# Shaping a Nanobody Against a WGR Domain

The surface this nanobody covers is a stretch of beta sheet, where aromatic and small hydrophobic side chains lie among charged ones, bordered by a loop and the chain's tail. The target is a WGR domain-containing protein from Desulfuromonadia. No experiments stand behind the structures or binding outcomes here; all are predictions.

Target sequence: MSATSRFTSYCRCQLVLINPALNRRRIYFLEICQGLFHVVLFRAWGRIGYRVRCKEEWYPKIEDAVKEANRLYREKTRKGYRETSHY

Starting nanobody: QLQLVESGGGLVQAGGSLRLSCTASGRTYAMGWFRQGPGKEREFVASINYSGGNTYYADSVKGRFTISRDNAKNTLYLQMNSLKSEDTAVYYCAKSKYGSAFALSLGPSFVDVWGKGTRVTVSS

Numbering is sequential along each chain, and residues belong to the binder unless marked as the target's. Each variant is built on and compared with the reference, the best design so far.

## Tyr50 to Trp, Ser51 to Leu, Phe102 to Tyr

Problem: How would these changes in the second and third binding loops, CDR2 and CDR3, alter engagement?

Solution: They greatly strengthen predicted engagement, and this variant becomes the reference. The larger Trp50 keeps target Leu36 and adds target Gly35, while Leu51 reaches target Gln34, where serine had no steady partner. Tyr102 still rests on target Phe29 and Phe42 and adds target Ala44. Asn49 and Asn54 gain hydrogen bonds to target Glu31. Fuller packing probably helps, though this comparison cannot divide the credit.

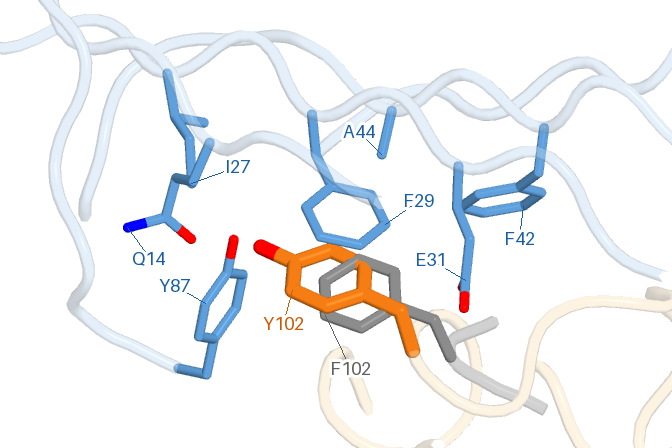
Phe102 to Tyr, with the old side chain gray, the new one orange, and target residues including Phe29, Phe42 and Ala44 blue. Dashes in these pictures mark polar contacts in a single prediction; the text follows the consensus of the predictions, so the two can differ.

## Arg27 to Thr, Tyr56 to Lys, Ala103 to Gly

Problem: Do these changes compromise binding relative to the reference?

Solution: Yes, severely, according to the prediction. Tyr56 hydrogen-bonds to target Arg12 and Glu31 and lies against target Arg12, Phe29 and Tyr87; flexible lysine only grazes the last. Gly103 lacks the methyl group that met target Phe42, and Thr27 keeps little of arginine's contact with target Leu36.

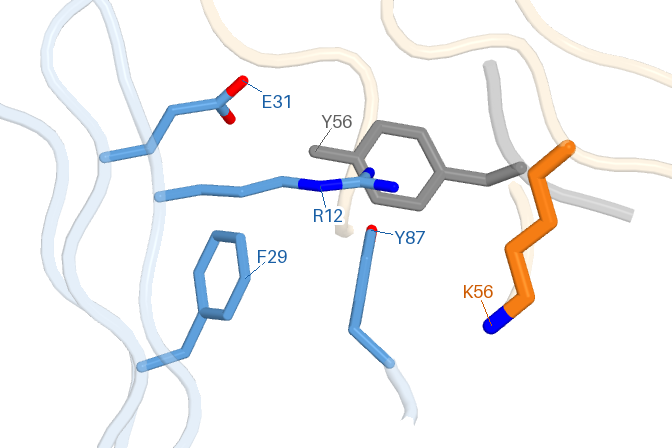
Tyr56 to Lys beside target Arg12, Phe29, Glu31 and Tyr87.

## Tyr102 to Phe

Problem: What consequence does removing this hydroxyl have for binding?

Solution: Predicted binding becomes much weaker. The pose shifts, the ring leaves target Phe29, Phe42 and Ala44, and binder Tyr29 loses target Leu36. This isolates the hydroxyl as important, although the packing contacts alone do not explain why.

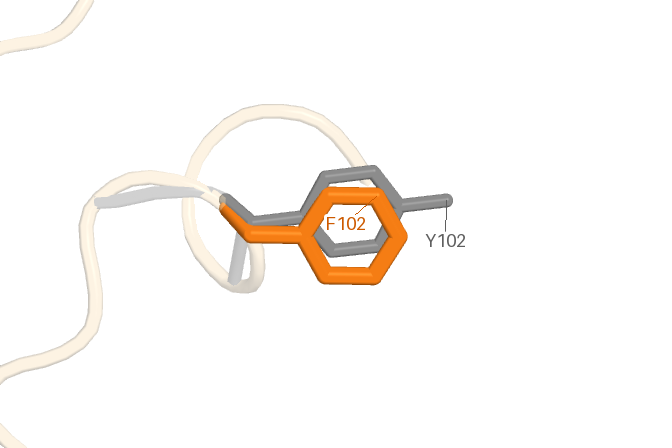
Tyr102 to Phe, with the reference overlaid on the variant's pose.

## Asn54 to Lys, Tyr56 to Trp, Tyr102 to Phe

Problem: How would this combination affect engagement?

Solution: It sharply weakens modelled engagement. Asn54 and Tyr56 both hold target Arg12 and Glu31. In the shifted pose, Lys54 merely brushes target Glu83, and neither Trp56 nor Phe102 finds a steady partner. Phe102 is costly alone, so the effect of the other changes is uncertain.

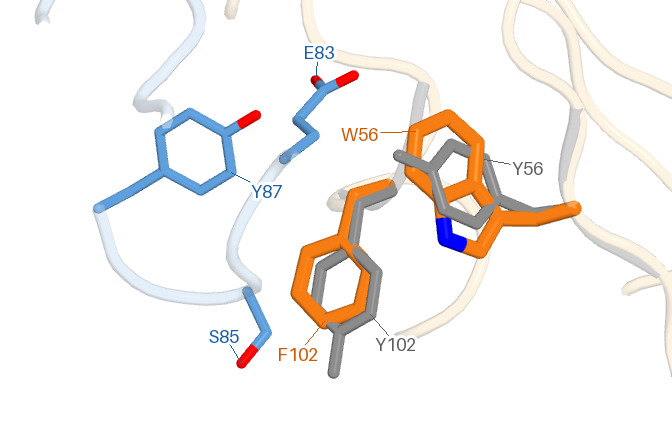
Tyr102 to Phe and Tyr56 to Trp, overlaid in the variant's pose near target Glu83, Ser85 and Tyr87.

## Asn54 to Asp

Problem: Does this CDR2 change compromise binding?

Solution: Yes, predicted binding falls steeply. Neutral asparagine leans on target Arg12 and hydrogen-bonds to target Glu31. Aspartate forms a salt bridge with the arginine but brings negative charge close to the glutamate. That repulsion, along with lost contacts such as Thr55's backbone hydrogen bond to target Arg12, plausibly outweighs the bridge.

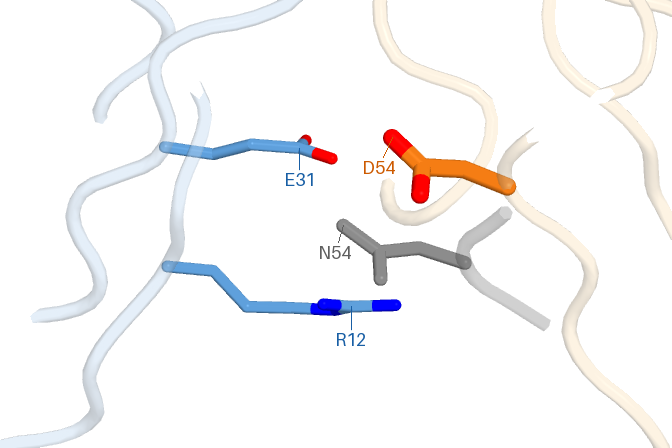
Asn54 to Asp beside target Arg12 and Glu31.

## Gly99 to Tyr

Problem: What does this CDR3 change mean for binding?

Solution: Predicted binding becomes stronger, and this variant is the new reference. Glycine offers only a backbone hydrogen bond to target Glu56. Tyrosine keeps it, lays its ring against target Cys33 and Val40, and hydrogen-bonds to the backbone of target Gln34. Covering this hydrophobic patch seems to outweigh looser packing by Arg27, Tyr29 and Trp50 on the target's loop.

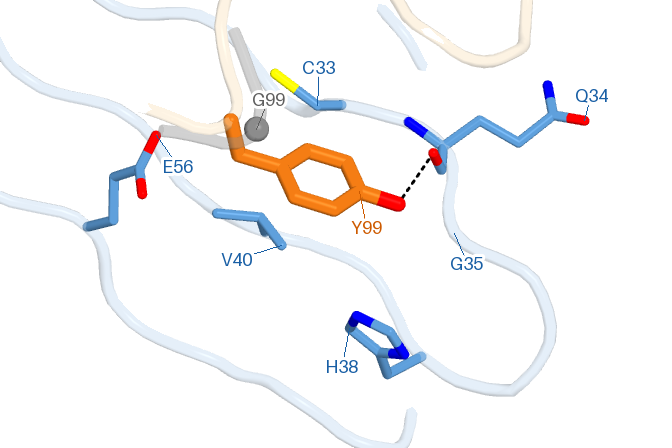
Gly99 to Tyr among target Cys33, Gln34, Val40 and Glu56.

## Ser100 to Ile, Tyr102 to Ile, Leu106 to Val

Problem: How would these branched side chains alter engagement?

Solution: They greatly weaken predicted engagement. In the reference, Ser100 hydrogen-bonds to target Glu31, Tyr102 now shows a hydrogen bond to target Gln14, and Leu106 touches target Val52. Losing both hydroxyls may matter, but the variant cannot be placed reliably, so its contacts are unknown.

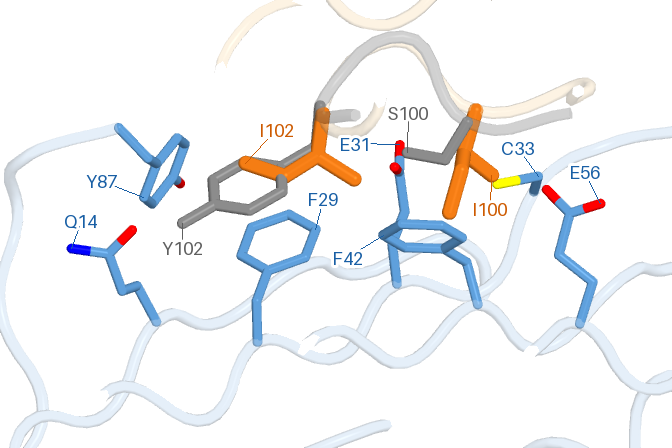
Tyr102 to Ile and Ser100 to Ile, laid onto the reference pose near target Gln14, Glu31 and Phe42.

## Leu51 to Thr, Ala103 to Met, Leu106 to Met

Problem: Does this set compromise binding?

Solution: Yes, computed binding is far weaker. Thr51 loses leucine's hold on target Gln34, Gly35 and Leu36. As the pose shifts, Met103 trades target Phe42 for Cys11, and Met106 leaves target Val52 to skim target Tyr10. Methionine may be too long for alanine's spot, though that change is not isolated.

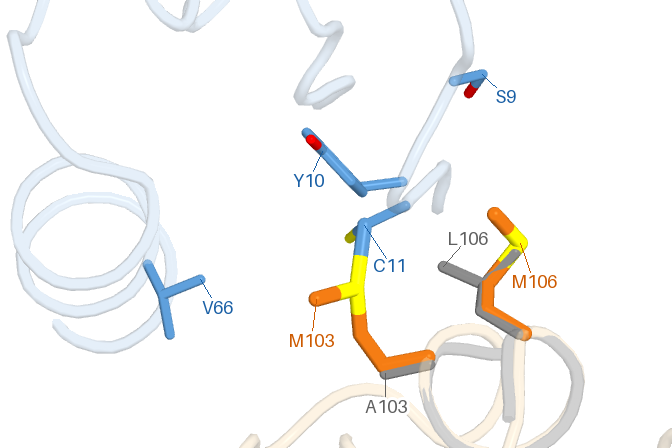
Ala103 to Met and Leu106 to Met, overlaid in the variant's pose near target Tyr10 and Cys11.

## Trp50 to Leu, Tyr98 to Phe, Tyr99 to Leu

Problem: What consequence do these changes have for binding?

Solution: Binding is predicted to become much weaker. The pose shifts, and position 50 loses target Leu36. Position 98 moves from target Phe42, Cys54 and Glu56 to target Cys11 and Ala69, while position 99 leaves target Cys33 and Val40 for target Asn70 and Tyr73. The new contacts apparently do not compensate.

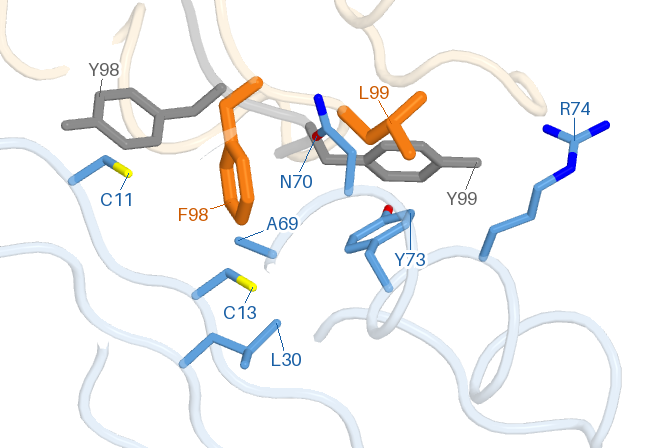
Tyr99 to Leu and Tyr98 to Phe, overlaid in the variant's pose near target Cys11, Asn70 and Tyr73.

## Leu51 to His, Tyr99 to Gln, Tyr102 to Asn

Problem: How would these polar side chains affect engagement?

Solution: They weaken modelled engagement greatly. His51 and Gln99 find hydrogen bonds to the target backbone at Gly35 and Leu36, respectively. However, Gln99 gives up target Cys33, Asn102 keeps only target Phe42, and Asn49 and Asn54 release target Glu31. Amides probably cannot cover this surface as rings do.

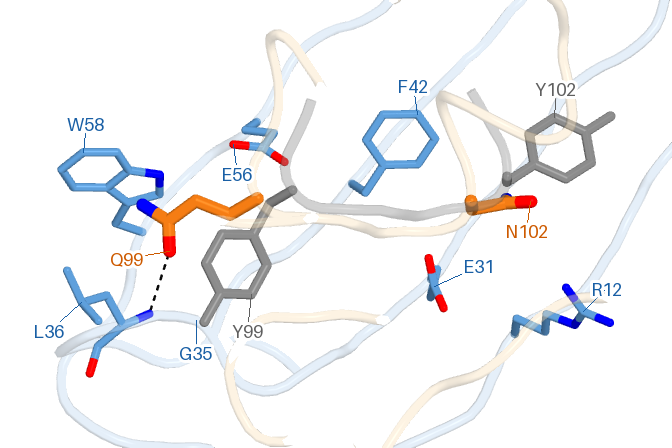
Tyr99 to Gln and Tyr102 to Asn near target Leu36, Phe42 and Glu56.

## Tyr102 to Phe, alongside Tyr99

Problem: Does this change compromise binding in the current reference?

Solution: Yes, by a wide predicted margin. This time the ring stays on target Phe29, Phe42 and Ala44, but the hydrogen bond to target Gln14 disappears, and Leu51, Thr55 and Tyr56 each lose a contact. The hydroxyl may help align the wider interface.

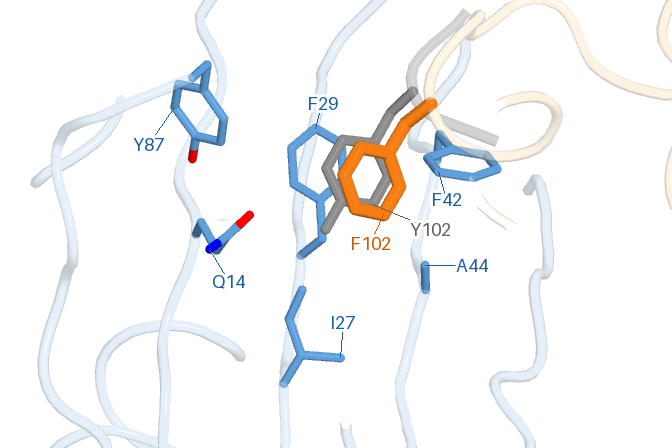
Tyr102 to Phe among target Gln14, Phe29, Phe42 and Ala44.

## Tyr98 to Leu, Ser100 to Gly, Tyr102 to Phe

Problem: What do these CDR3 changes do to binding?

Solution: Predicted binding becomes weaker. All three original residues touch target Phe42, but the variant docks differently: Leu98 meets target Cys11 and Val66, Phe102 meets target Arg12 and Glu83, and Gly100 makes little contact. The contacts do not explain why this costs less than Phe102 alone.

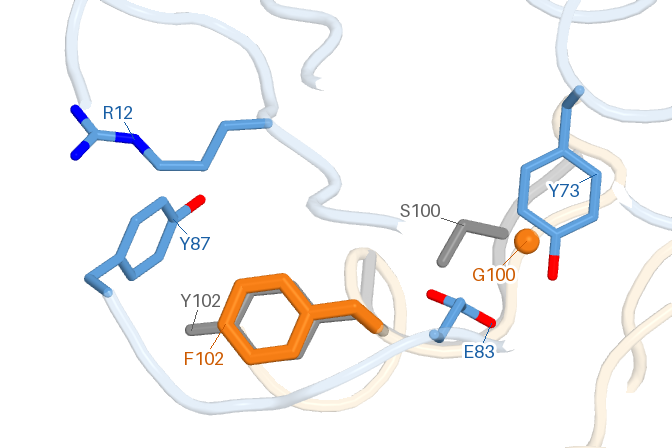
Tyr102 to Phe and Ser100 to Gly, overlaid in the variant's pose near target Arg12, Tyr73 and Glu83.

## Leu51 to Arg, Ser100 to Phe, Phe110 to Trp

Problem: How would these larger side chains alter engagement?

Solution: They sharply weaken computed engagement. In a different pose, Arg51 leaves the target's loop and nears the like charge of target Arg82. Phe100 lies on a patch including target Cys11 and Tyr73, and Trp110 exchanges target Cys54 for target Glu63 and Lys67. A ring may not fit serine's place beside target Glu31.

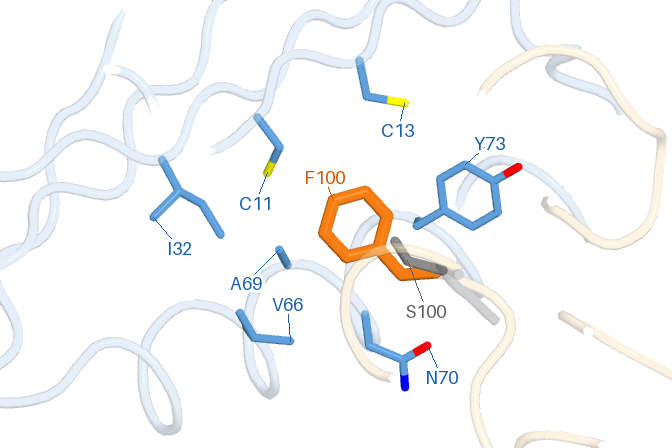
Ser100 to Phe, overlaid in the variant's pose near target Cys11, Cys13, Asn70 and Tyr73.

## Tyr56 to Asn

Problem: Does this single change compromise binding?

Solution: Yes, predicted binding suffers heavily. Tyrosine spans target Arg12, Phe29 and Tyr87 while hydrogen-bonding to target Glu31. Asparagine manages only a hydrogen bond to target Arg12, and the pose shifts. The site appears to need tyrosine's reach and flat surface as well as its polarity.

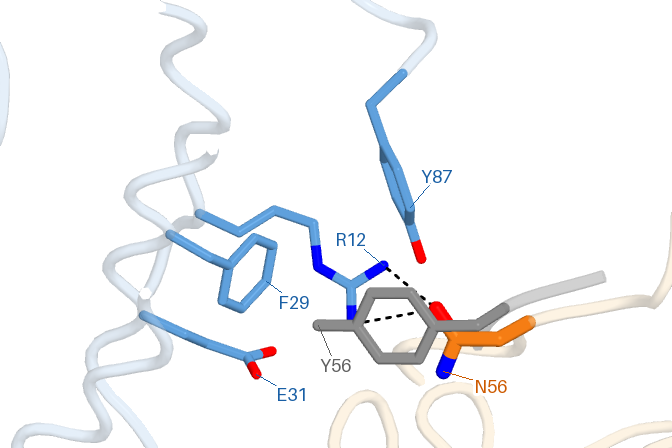
Tyr56 to Asn beside target Arg12, Phe29, Glu31 and Tyr87.

## Tyr98 to Met, Tyr99 to Thr, Ala103 to Ile

Problem: What consequence does this trio have for binding?

Solution: Expected binding becomes far weaker. The changes remove rings covering target Cys33, Val40, Phe42 and Cys54, and add bulk where alanine meets target Phe42. Either could hurt, but no dependable pose emerges to show how.

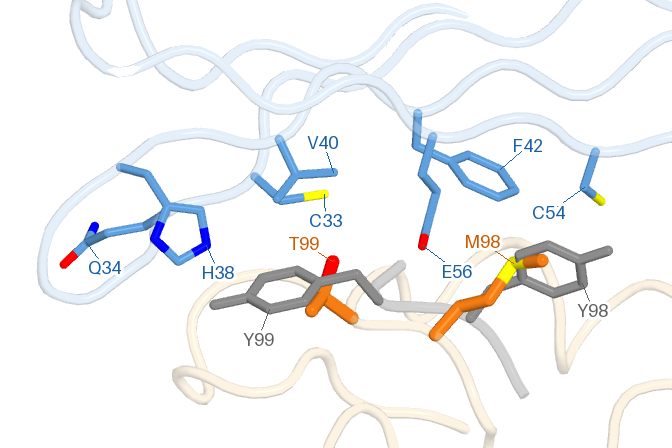
Tyr99 to Thr and Tyr98 to Met, laid onto the reference pose near target Cys33, Val40, Phe42 and Cys54.

## Asn49 to Asp, Gly52 to Val, Tyr98 to Arg

Problem: How would these changes affect engagement?

Solution: They weaken predicted engagement. Asp49 replaces a hydrogen bond to target Glu31 with a nearby like charge, probably repeating Asp54's problem. Arg98 keeps target Glu56 but loses target Phe42 and Cys54. Val52 reaches target Tyr10, whereas glycine only grazed target Gln34, yet that seems insufficient.

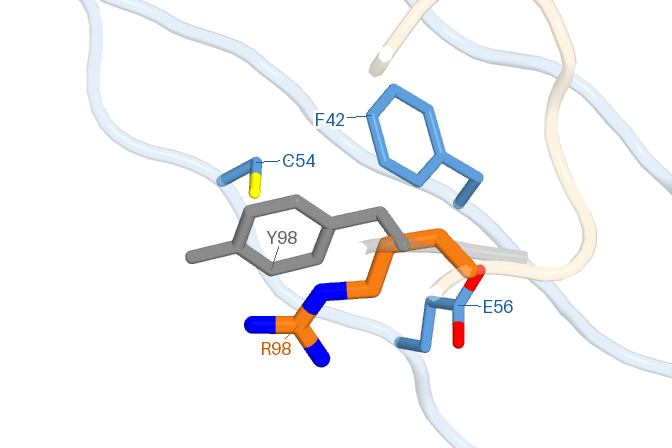
Tyr98 to Arg beside target Phe42, Cys54 and Glu56.

## Arg27 to Lys, Thr55 to Gln, Ser100 to Thr

Problem: Does this combination compromise binding?

Solution: Yes, modelled binding is weaker. Lys27, like arginine, hardly reaches target Leu36. Gln55 loses the backbone hydrogen bond to target Arg12. Thr100 retains target Glu31 and Phe42 but loses the backbone hydrogen bond to target Glu56, suggesting that even similar side chains can disturb the backbone's fit.

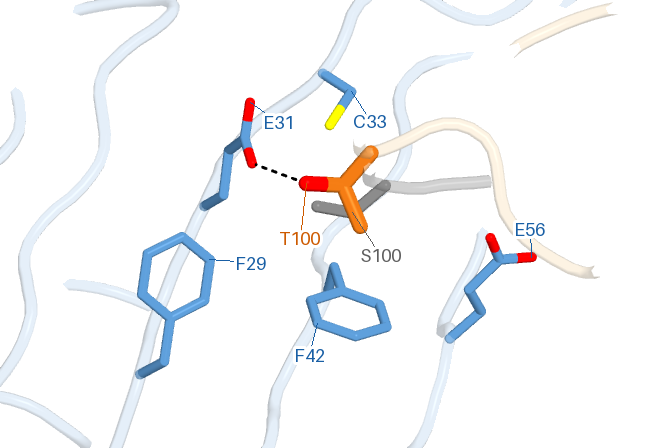
Ser100 to Thr near target Glu31, Phe42 and Glu56.

## Asn54 to Ser, Tyr98 to Phe, Ser100 to Arg

Problem: What follows for binding from these changes?

Solution: Predicted binding becomes much weaker. Asn54 and Ser100, both hydrogen-bond partners of target Glu31, are replaced, and Tyr98 loses its hydroxyl. Arginine could complement the glutamate's charge but may be too large here; without a trustworthy pose, that remains conjecture.

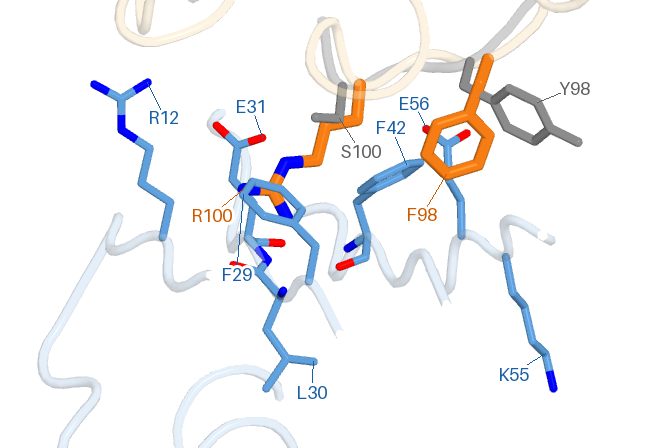
Ser100 to Arg and Tyr98 to Phe, laid onto the reference pose near target Glu31, Phe42 and Glu56.

## What this target wants

The best design carries Tyr50 to Trp, Ser51 to Leu, Gly99 to Tyr and Phe102 to Tyr. It is predicted to bind far better than the start, with a confidently modelled interface.

Final sequence: QLQLVESGGGLVQAGGSLRLSCTASGRTYAMGWFRQGPGKEREFVASINWLGGNTYYADSVKGRFTISRDNAKNTLYLQMNSLKSEDTAVYYCAKSKYYSAYALSLGPSFVDVWGKGTRVTVSS

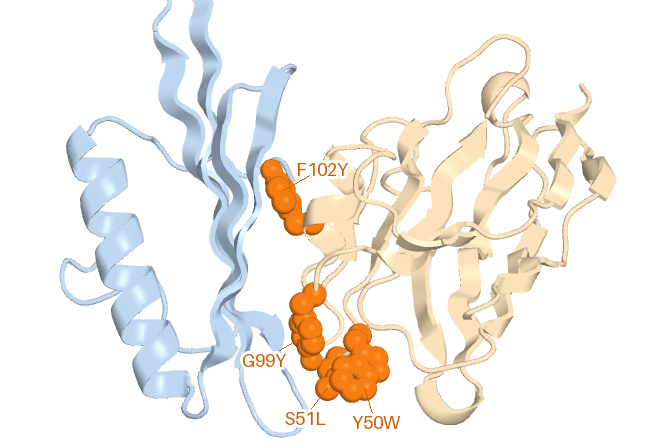
The final complex, with the target pale blue, the binder pale orange and the changed side chains as orange spheres.

The predictions favor tyrosines that both pack and hydrogen-bond: Tyr56 by target Arg12, Phe29 and Glu31; Tyr99 by target Cys33, Gln34 and Val40; and Tyr102 by target Gln14, Phe29 and Phe42. Single changes support each.

Around target Glu31, they favor compact, neutral hydrogen-bond donors: Asn49, Asn54 and Ser100. On the less direct evidence of combined changes, they also favor hydrophobic Trp50 and Leu51 on the target's loop, aromatic Tyr98 and small Ala103 against target Phe42, and intact backbone hydrogen bonds at Thr55 and Ser100.

The predictions argue against negative charge near target Glu31, even with a salt bridge on offer, and against removing the interface rings or Tyr102's hydroxyl. Bulk at positions 100 and 103 also looks unfavorable, though it appears only alongside other changes.